Engineer: The target is a bacterial aminoacyl-tRNA hydrolase from the Terrabacteria group: MYAYVLVRTDISLAQQIVQVGHACLEAGRWFVWPDTPCNLVVLSVANVSDLQAAIERIQLAEVRIALFYEPDHQLGLTAACTEPISGAFRRLFRRFPLWNTDGASSARGPPHPVFS

The starting nanobody, numbered sequentially along its chain, is: QVQLVESGGGLVQAGGSLRLSCAASESLSSIFSMGWFRQAPGPEREFVATIFWDTGDTYYRNSVKGRFTISRDNAKNTVYLQMNNMKPEDTAVYYCAALAIEGGRGSVLPRYWGQGTQVTVSS

Structure prediction before any mutation:
């Protein structure tokens, strides 16, 4: 069984860690978890628009997802975590890059030239 | 007790236009997205378009891009679907749908459905 977390990478790295935690706690509150440890996969989305589109797509595939809205610093919707899934439903998540400190924010190239 | 009320369905000739509207009851306190699905004679309800309430971003089924436009009126909790250059394959019952935000900061997204409105495109 796998639970997938989507977290925005346009917030500070420290916030990304906190928001993943919040999304997991919400998924733990709302969903039934397996007796054995569930695998947790953390995925990156670039911004709130991409996160919203991903959530809609996941819901269309009939996978339940718990959201977290962060009121502090006007961050809003920051992360989401699915119910535990298996099998063919896991294909929904192959399009998202794995979260990591080296690749999630920097490996995609620089921002537009105005600030480079 | 969330209610979605569609209107604007009917008969239109191919190449014509029609505008659907859907109002959500005030009991729906927070909206993640509202949008439209359709069901032709046959088994399955297919996605048409959605608008995200926070950002105003839109998302469309490929076959309707450039012909259909979804929009909203936040003050009225209402979504609209402008359907232009309509084709016989657009004939279906159109359902309004809303993903609600329930449970405060940590939420799951229950989906609510309207009763549907018939759209018929004649050649």
């Amino acid at each position: 069984m796998y639970a997938y977390v989507l977290v925005r990478t346009d917030i500070s790295l420290a916030q990304q860690i906190v928001q993943v935690g919040h999304a997991c706690l919400e998924a733990g509150r709302w969903f039934v978890w397996p007796d054995t440890p569930c695998n947790l996969v953390v995925l990156s989305v670039a911004n709130v628009s991409d996160l919203q589109a991903a959530i809609e797509r996941i819901q269309l595939a009939e996978v339940r997802i718990a959201l977290f809205y962060e009121p502090d610093h006007q961050l809003g919707l920051t992360a989401a975590c699915t119910e535990p899934i298996s099998g063919a439903f896991r294909r929904l998540f192959r399009r998202f890059p794995l979260w990591n400190t080296d690749g999630a924010s920097s490996a995609r190239g620089p921002p537009h030239p105005v600030f480079s | 007790q969330v209610q979605l009320v569609e209107s604007g369905g009917g008969l239109v000739q191919a190449g014509g236009s029609l505008r659907l509207s859907c109002a959500a009851s005030e009991s729906l306190s927070s909206i993640f997205s509202m949008g439209w699905f359709r069901q032709a004679p046959g088994p399955e309800r297919e996605f048409v378009a959605t608008i995200f309430w926070d950002t105003g971003d839109t998302y469309y089924r490929n076959s309707v891009k450039g012909r259909f436009t979804i929009s909203r009126d936040n003050a009225k909790n209402t979504v609209y679907l402008q359907m232009n250059n309509m084709k016989p394959e657009d004939t279906a019952v159109y359902y309004c749908a809303a993903l609600a935000i329930e449970g405060g900061r940590g939420s799951v997204l229950p989906r609510y459905w309207g009763q549907g409105t018939q759209v018929t495109v004649s050649s």

Analyst: All structures and outcomes here are computed, and none has been checked by experiment.

Engineer: The first step is F52Y+Y59N in the binder's CDR2. F52 rests against the target's helical Q52, A53 and E56, while Y59 grazes target R57. What happens?

Analyst: Predicted affinity is higher, so both edits stay. Y52 keeps target Q52 and E56, N59 brushes A53, and the binder's G106 backbone gains hydrogen bonds to E26 and W30. Tyrosine may suit this polar surface, though neither edit is isolated.

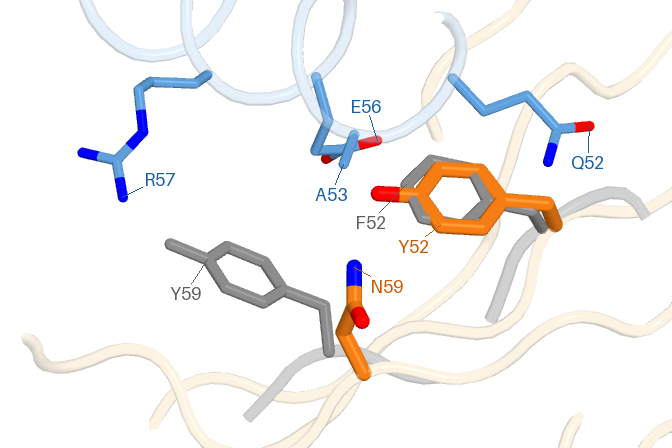
F52Y+Y59N beside target Q52, A53, E56 and R57, with old side chains gray, new ones orange and target residues blue. Throughout, dashed lines are the polar contacts of just the one model drawn; some don't hold up in repeat predictions, and the text doesn't count them.

Engineer: Building on that, Y52S+L109Y? Y52 lies on the helix, while CDR3's L109 touches target L67 and hydrogen-bonds through its backbone to Q59.

Analyst: The modelled interaction gets much weaker, with no reliable binding position. Serine gives up the ring's surface, and tyrosine may crowd the leucine's space.

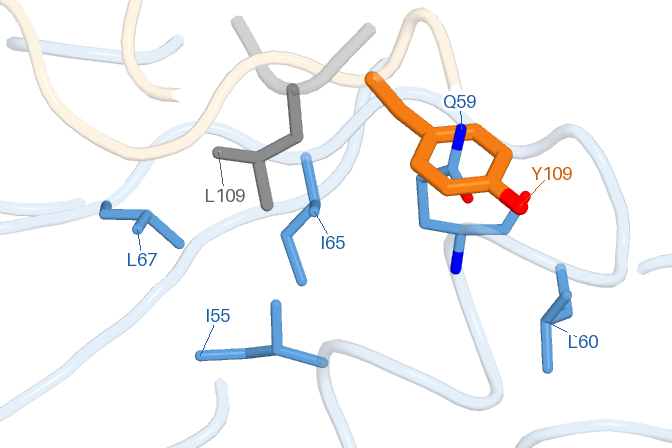
L109Y, overlaid on the earlier pose, near target I55, Q59 and L67.

Engineer: And Y52R+L109V, replacing those same contacts?

Analyst: This is expected to hurt badly, and the docking becomes uncertain. Arginine could in principle pair with target E56, but it lacks a ring, and valine may fall short of L67.

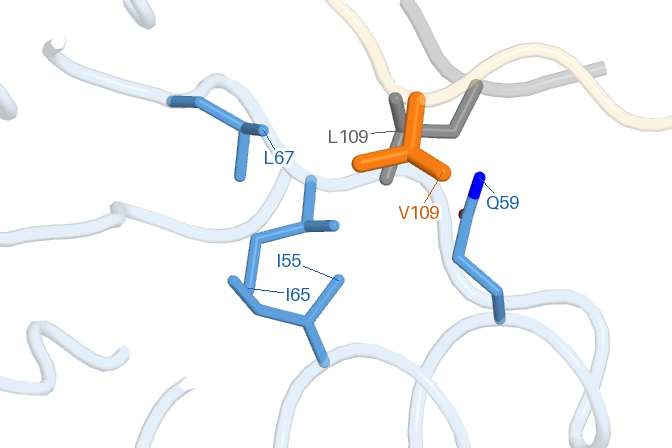
L109V near target I55, Q59 and L67.

Engineer: What about Y52V+S107N? Besides the ring on the helix, it changes a CDR3 serine lying against the target's strand at L67.

Analyst: Predicted affinity is far lower, and no dependable arrangement emerges. Lost ring packing or a poorly fitting asparagine could be responsible.

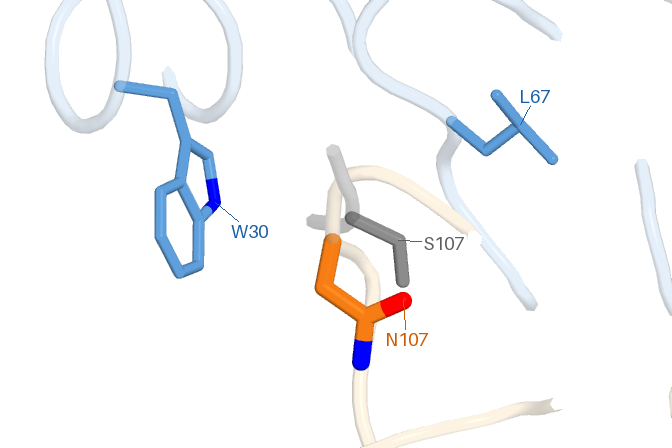
S107N near target W30 and L67.

Engineer: Y52F+G103E removes the hydroxyl from that ring and replaces a CDR3 glycine that skims target W30.

Analyst: The pair is predicted to weaken binding sharply. F52 covers target Q52, A53 and E56, but E103 finds no lasting partner, and G106 loses its bond to E26. Since phenylalanine also serves in the starting design, the glutamate is suspect, perhaps restricting the loop.

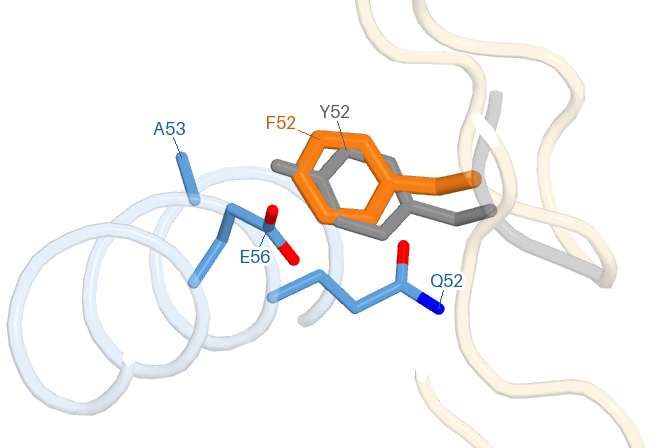
Y52F against target Q52, A53 and E56.

Engineer: Next is D57N+P110A. CDR2's D57 hydrogen-bonds to target S49 and Q52, and CDR3's P110 only just reaches Q59.

Analyst: The modelled interaction gets stronger, making this the best design so far. N57 keeps only the Q52 bond, and A110 has no steady contact. However, binder D54 now bonds to Q52, S107 pairs backbones with L67, and L109 packs against Q59. Removing proline may let CDR3 settle along the strand, but either edit could be responsible.

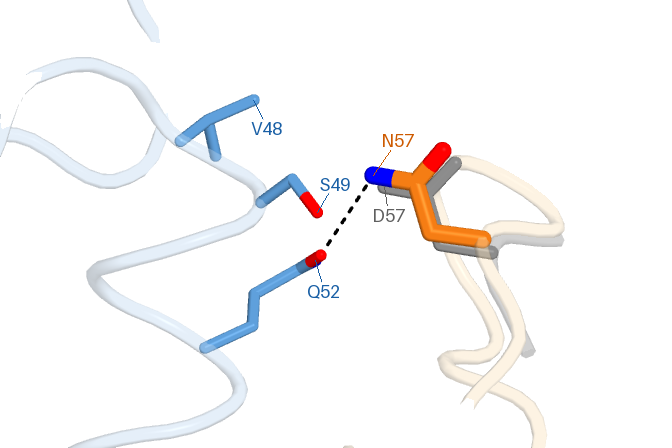
D57N near target V48, S49 and Q52.

Engineer: From there, S33I+S107Y? CDR1's S33 hydrogen-bonds to target E56, and S107 makes that backbone pairing with L67.

Analyst: Predicted affinity drops steeply, leaving no trustworthy pose. Isoleucine cannot supply serine's hydroxyl bond, and tyrosine's bulk may disturb the strand pairing.

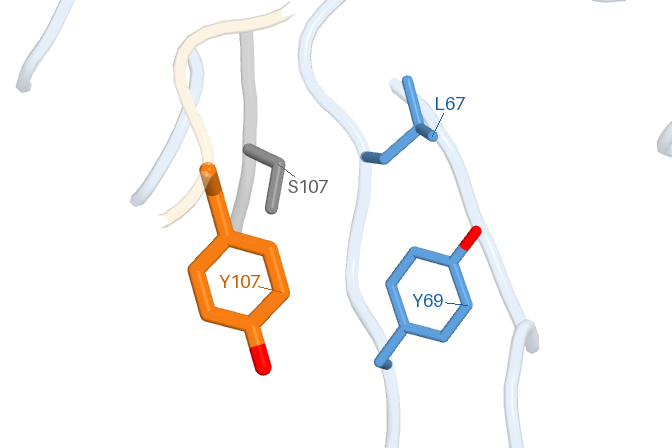
S107Y, overlaid on the earlier pose, near target L67 and Y69.

Engineer: How does Y52T fare alone, in place of the ring on target Q52 and E56?

Analyst: It is expected to hurt. Threonine retains Q52 but misses E56, and binder N57 loses its bond to Q52. The ring's reach across the helix seems to matter.

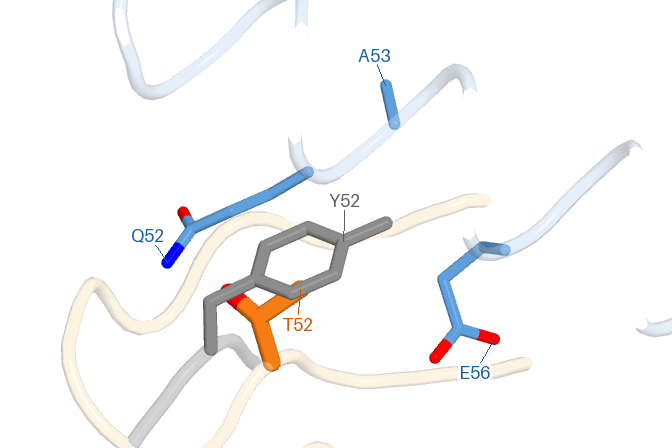
Y52T beside target Q52, A53 and E56.

Engineer: L99I alters a CDR3 leucine that leans on target Q59. Does the isomer matter?

Analyst: Yes, predicted affinity is lower. I99 touches both E56 and Q59, and binder T50 and Y52 gain hydrogen bonds to E56. But S33 and R111 lose their polar links to it, and F32 loses target L77. Branching nearer the backbone may shift the neighbouring side chains.

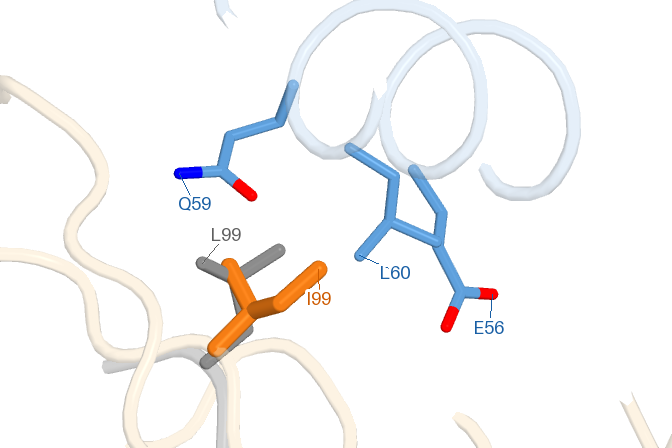
L99I beside target E56, Q59 and L60.

Engineer: Then S33R+G106D? S33 bonds to target E56, and CDR3's G106 pairs its backbone with L67.

Analyst: The modelled interaction becomes far weaker, without a credible placement. Arginine may be too long here, while aspartate could strain the loop or repel target E26.

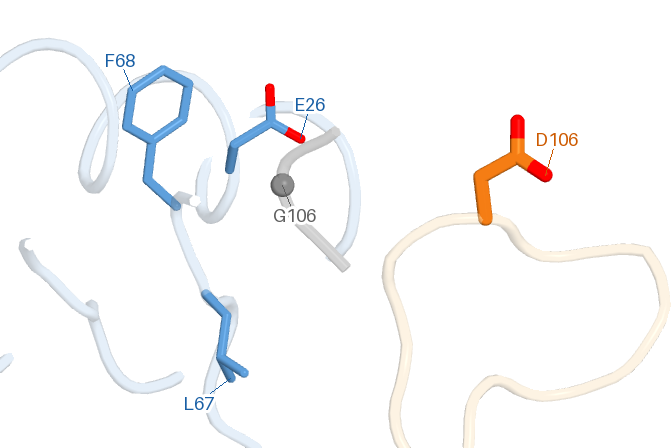
G106D, overlaid on the earlier pose, near target E26, L67 and F68.

Engineer: Y52Q puts a flexible amide where the ring covers target Q52 and E56.

Analyst: That is predicted to weaken binding. The new glutamine touches only the target's Q52, which loses its hydrogen bonds from binder T55 and N57. As with threonine, polarity apparently cannot substitute for a broad ring.

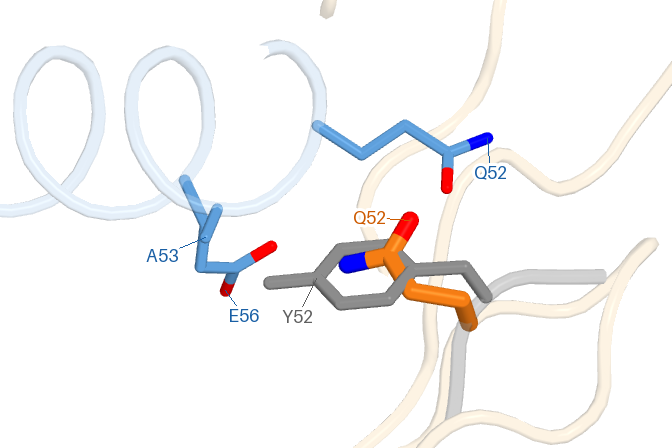
Y52Q beside target Q52, A53 and E56.

Engineer: What of F32W+T55S? CDR1's F32 nestles among target Q52, I55, L67 and L77, and CDR2's T55 hydrogen-bonds to Q52.

Analyst: Predicted affinity is much lower, and the binder's position is unresolved. Serine keeps a hydroxyl, so tryptophan overfilling the pocket is the likelier cause, though unproven.

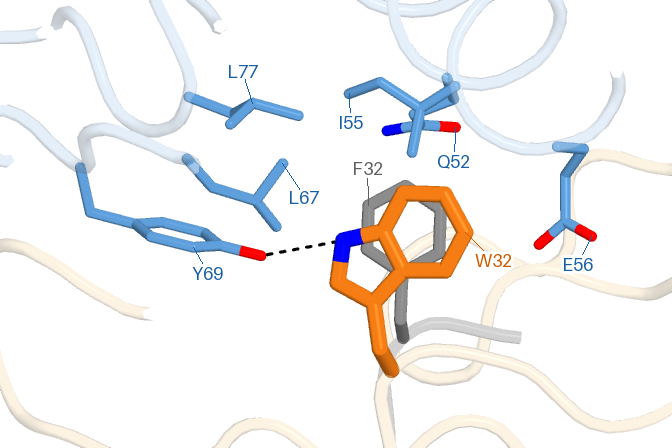
F32W among target Q52, I55, L67 and L77.

Engineer: S33F+L109Y places rings where S33 bonds to target E56 and L109 packs against Q59 and L67.

Analyst: It is expected to hurt severely, with no convincing complex. Phenylalanine forfeits the hydrogen bond, and either ring may be too bulky.

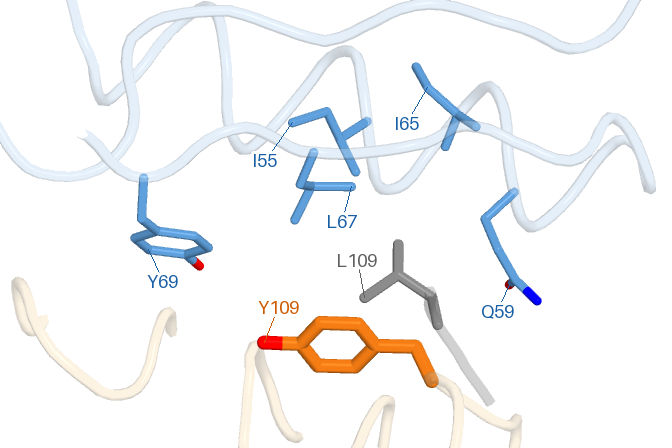
L109Y, overlaid on the earlier pose, near target I55, Q59 and L67.

Engineer: And going smaller with T50S+L99S? CDR2's T50 hardly contacts target E56, while L99 rests on Q59.

Analyst: This is predicted to weaken binding greatly, and the docking is unreliable. Trimming both probably leaves a gap against the helix.

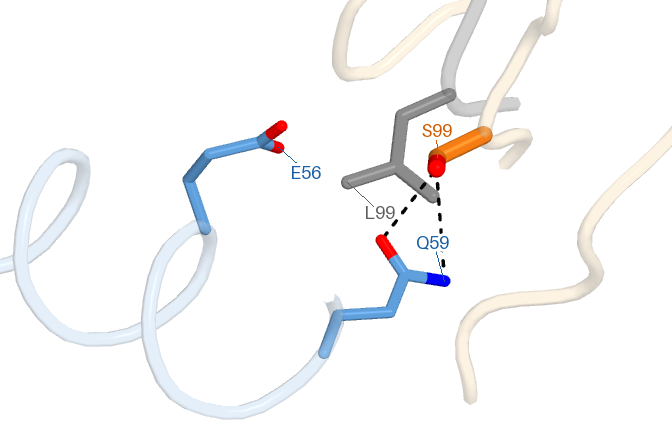
L99S near target E56 and Q59.

Engineer: Y52E+I101V changes the ring on target Q52 and E56, plus a CDR3 isoleucine touching Y69.

Analyst: Predicted affinity falls a long way, and no pose stands out. Glutamate would face the like-charged E56, and valine may reach Y69 less well.

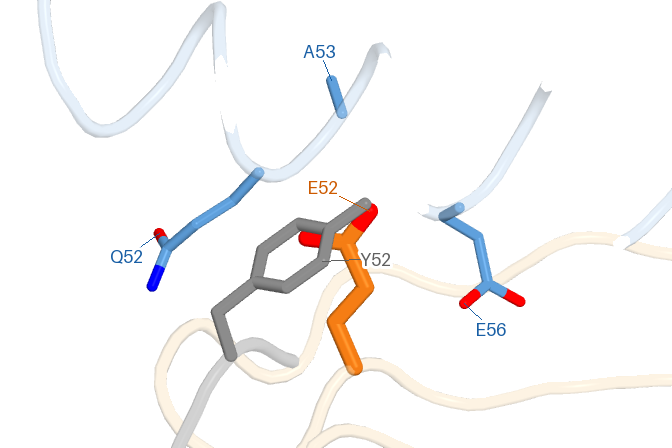
Y52E near target Q52, A53 and E56.

Engineer: F32Y adds just a hydroxyl to the ring among target Q52, I55, L67 and L77.

Analyst: The modelled interaction gets much weaker. Y32 hydrogen-bonds to the Q52 backbone and keeps I55 and L67, but loses L77. The new bond probably cannot repay burying a polar group in a largely greasy pocket.

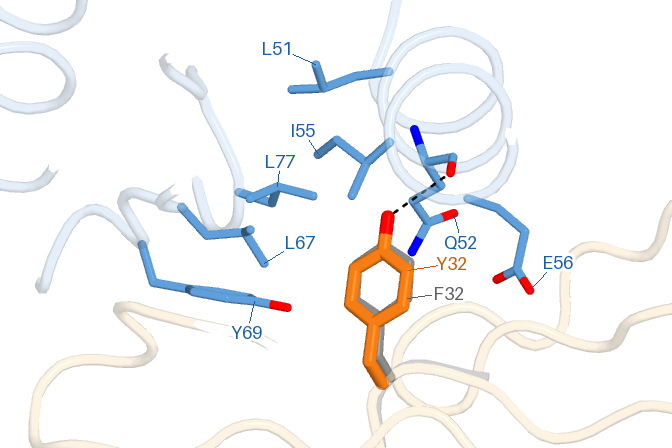
F32Y among target Q52, I55, L67 and L77.

Engineer: R111E reverses a CDR3 charge. R111 forms a salt bridge with target E56, hydrogen-bonds to Q59, and packs against Q59 and L60.

Analyst: Predicted affinity is higher, so the edit is kept. E111 touches only L60, while binder T50 and Y52 gain hydrogen bonds to E56. Losing arginine may free E56 for those hydroxyls, but L99I gains the same bonds and fares worse, so contacts do not fully explain this.

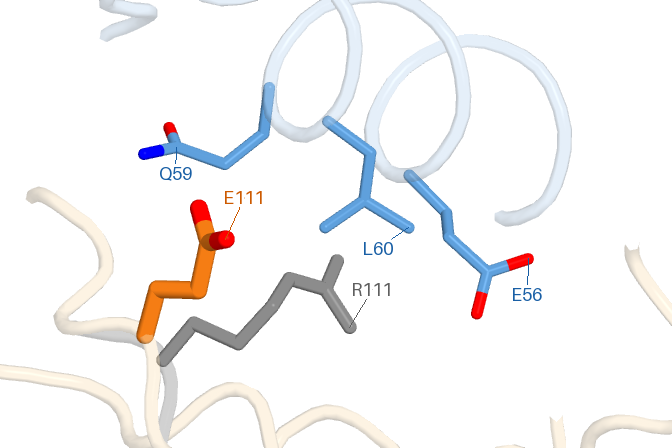
R111E beside target E56, Q59 and L60.

Engineer: Which design comes out best overall?

Analyst: The one carrying F52Y+D57N+Y59N+P110A+R111E, which has a confidently modelled interface and far higher predicted affinity than the start: QVQLVESGGGLVQAGGSLRLSCAASESLSSIFSMGWFRQAPGPEREFVATIYWDTGNTNYRNSVKGRFTISRDNAKNTVYLQMNNMKPEDTAVYYCAALAIEGGRGSVLAEYWGQGTQVTVSS

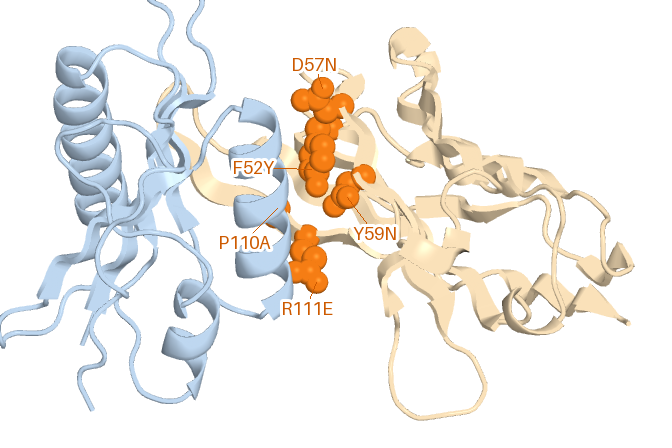
The final complex, with the target pale blue, the binder pale orange and side chains that differ from the start as orange spheres.

Engineer: So what does this target want from a binder?

Analyst: The predictions favor close packing on its helix and neighbouring strand. At binder position 32, they prefer phenylalanine against target I55 and L67. At 52 they prefer a ring spanning target Q52 to E56, with tyrosine in the best design. Neutral polar groups serve that helix: T50 and Y52 bond to E56, and T55 and N57 to Q52. At 111, glutamate is favored over the salt-bridging arginine.

In CDR3, leucine is preferred at 99. The best design also keeps I101 on target Y69, L109 on Q59 and L67, and V108 on W30, F31 and A66, while the backbones of R105 and S107 pair with Y69 and L67.

The predictions argue against a hydroxyl on the ring at 32, losing the ring at 52, and isoleucine at 99. Bulk at 33, 107 or 109 and acids replacing the glycines at 103 or 106 also look unfavorable, though that evidence comes only from paired edits.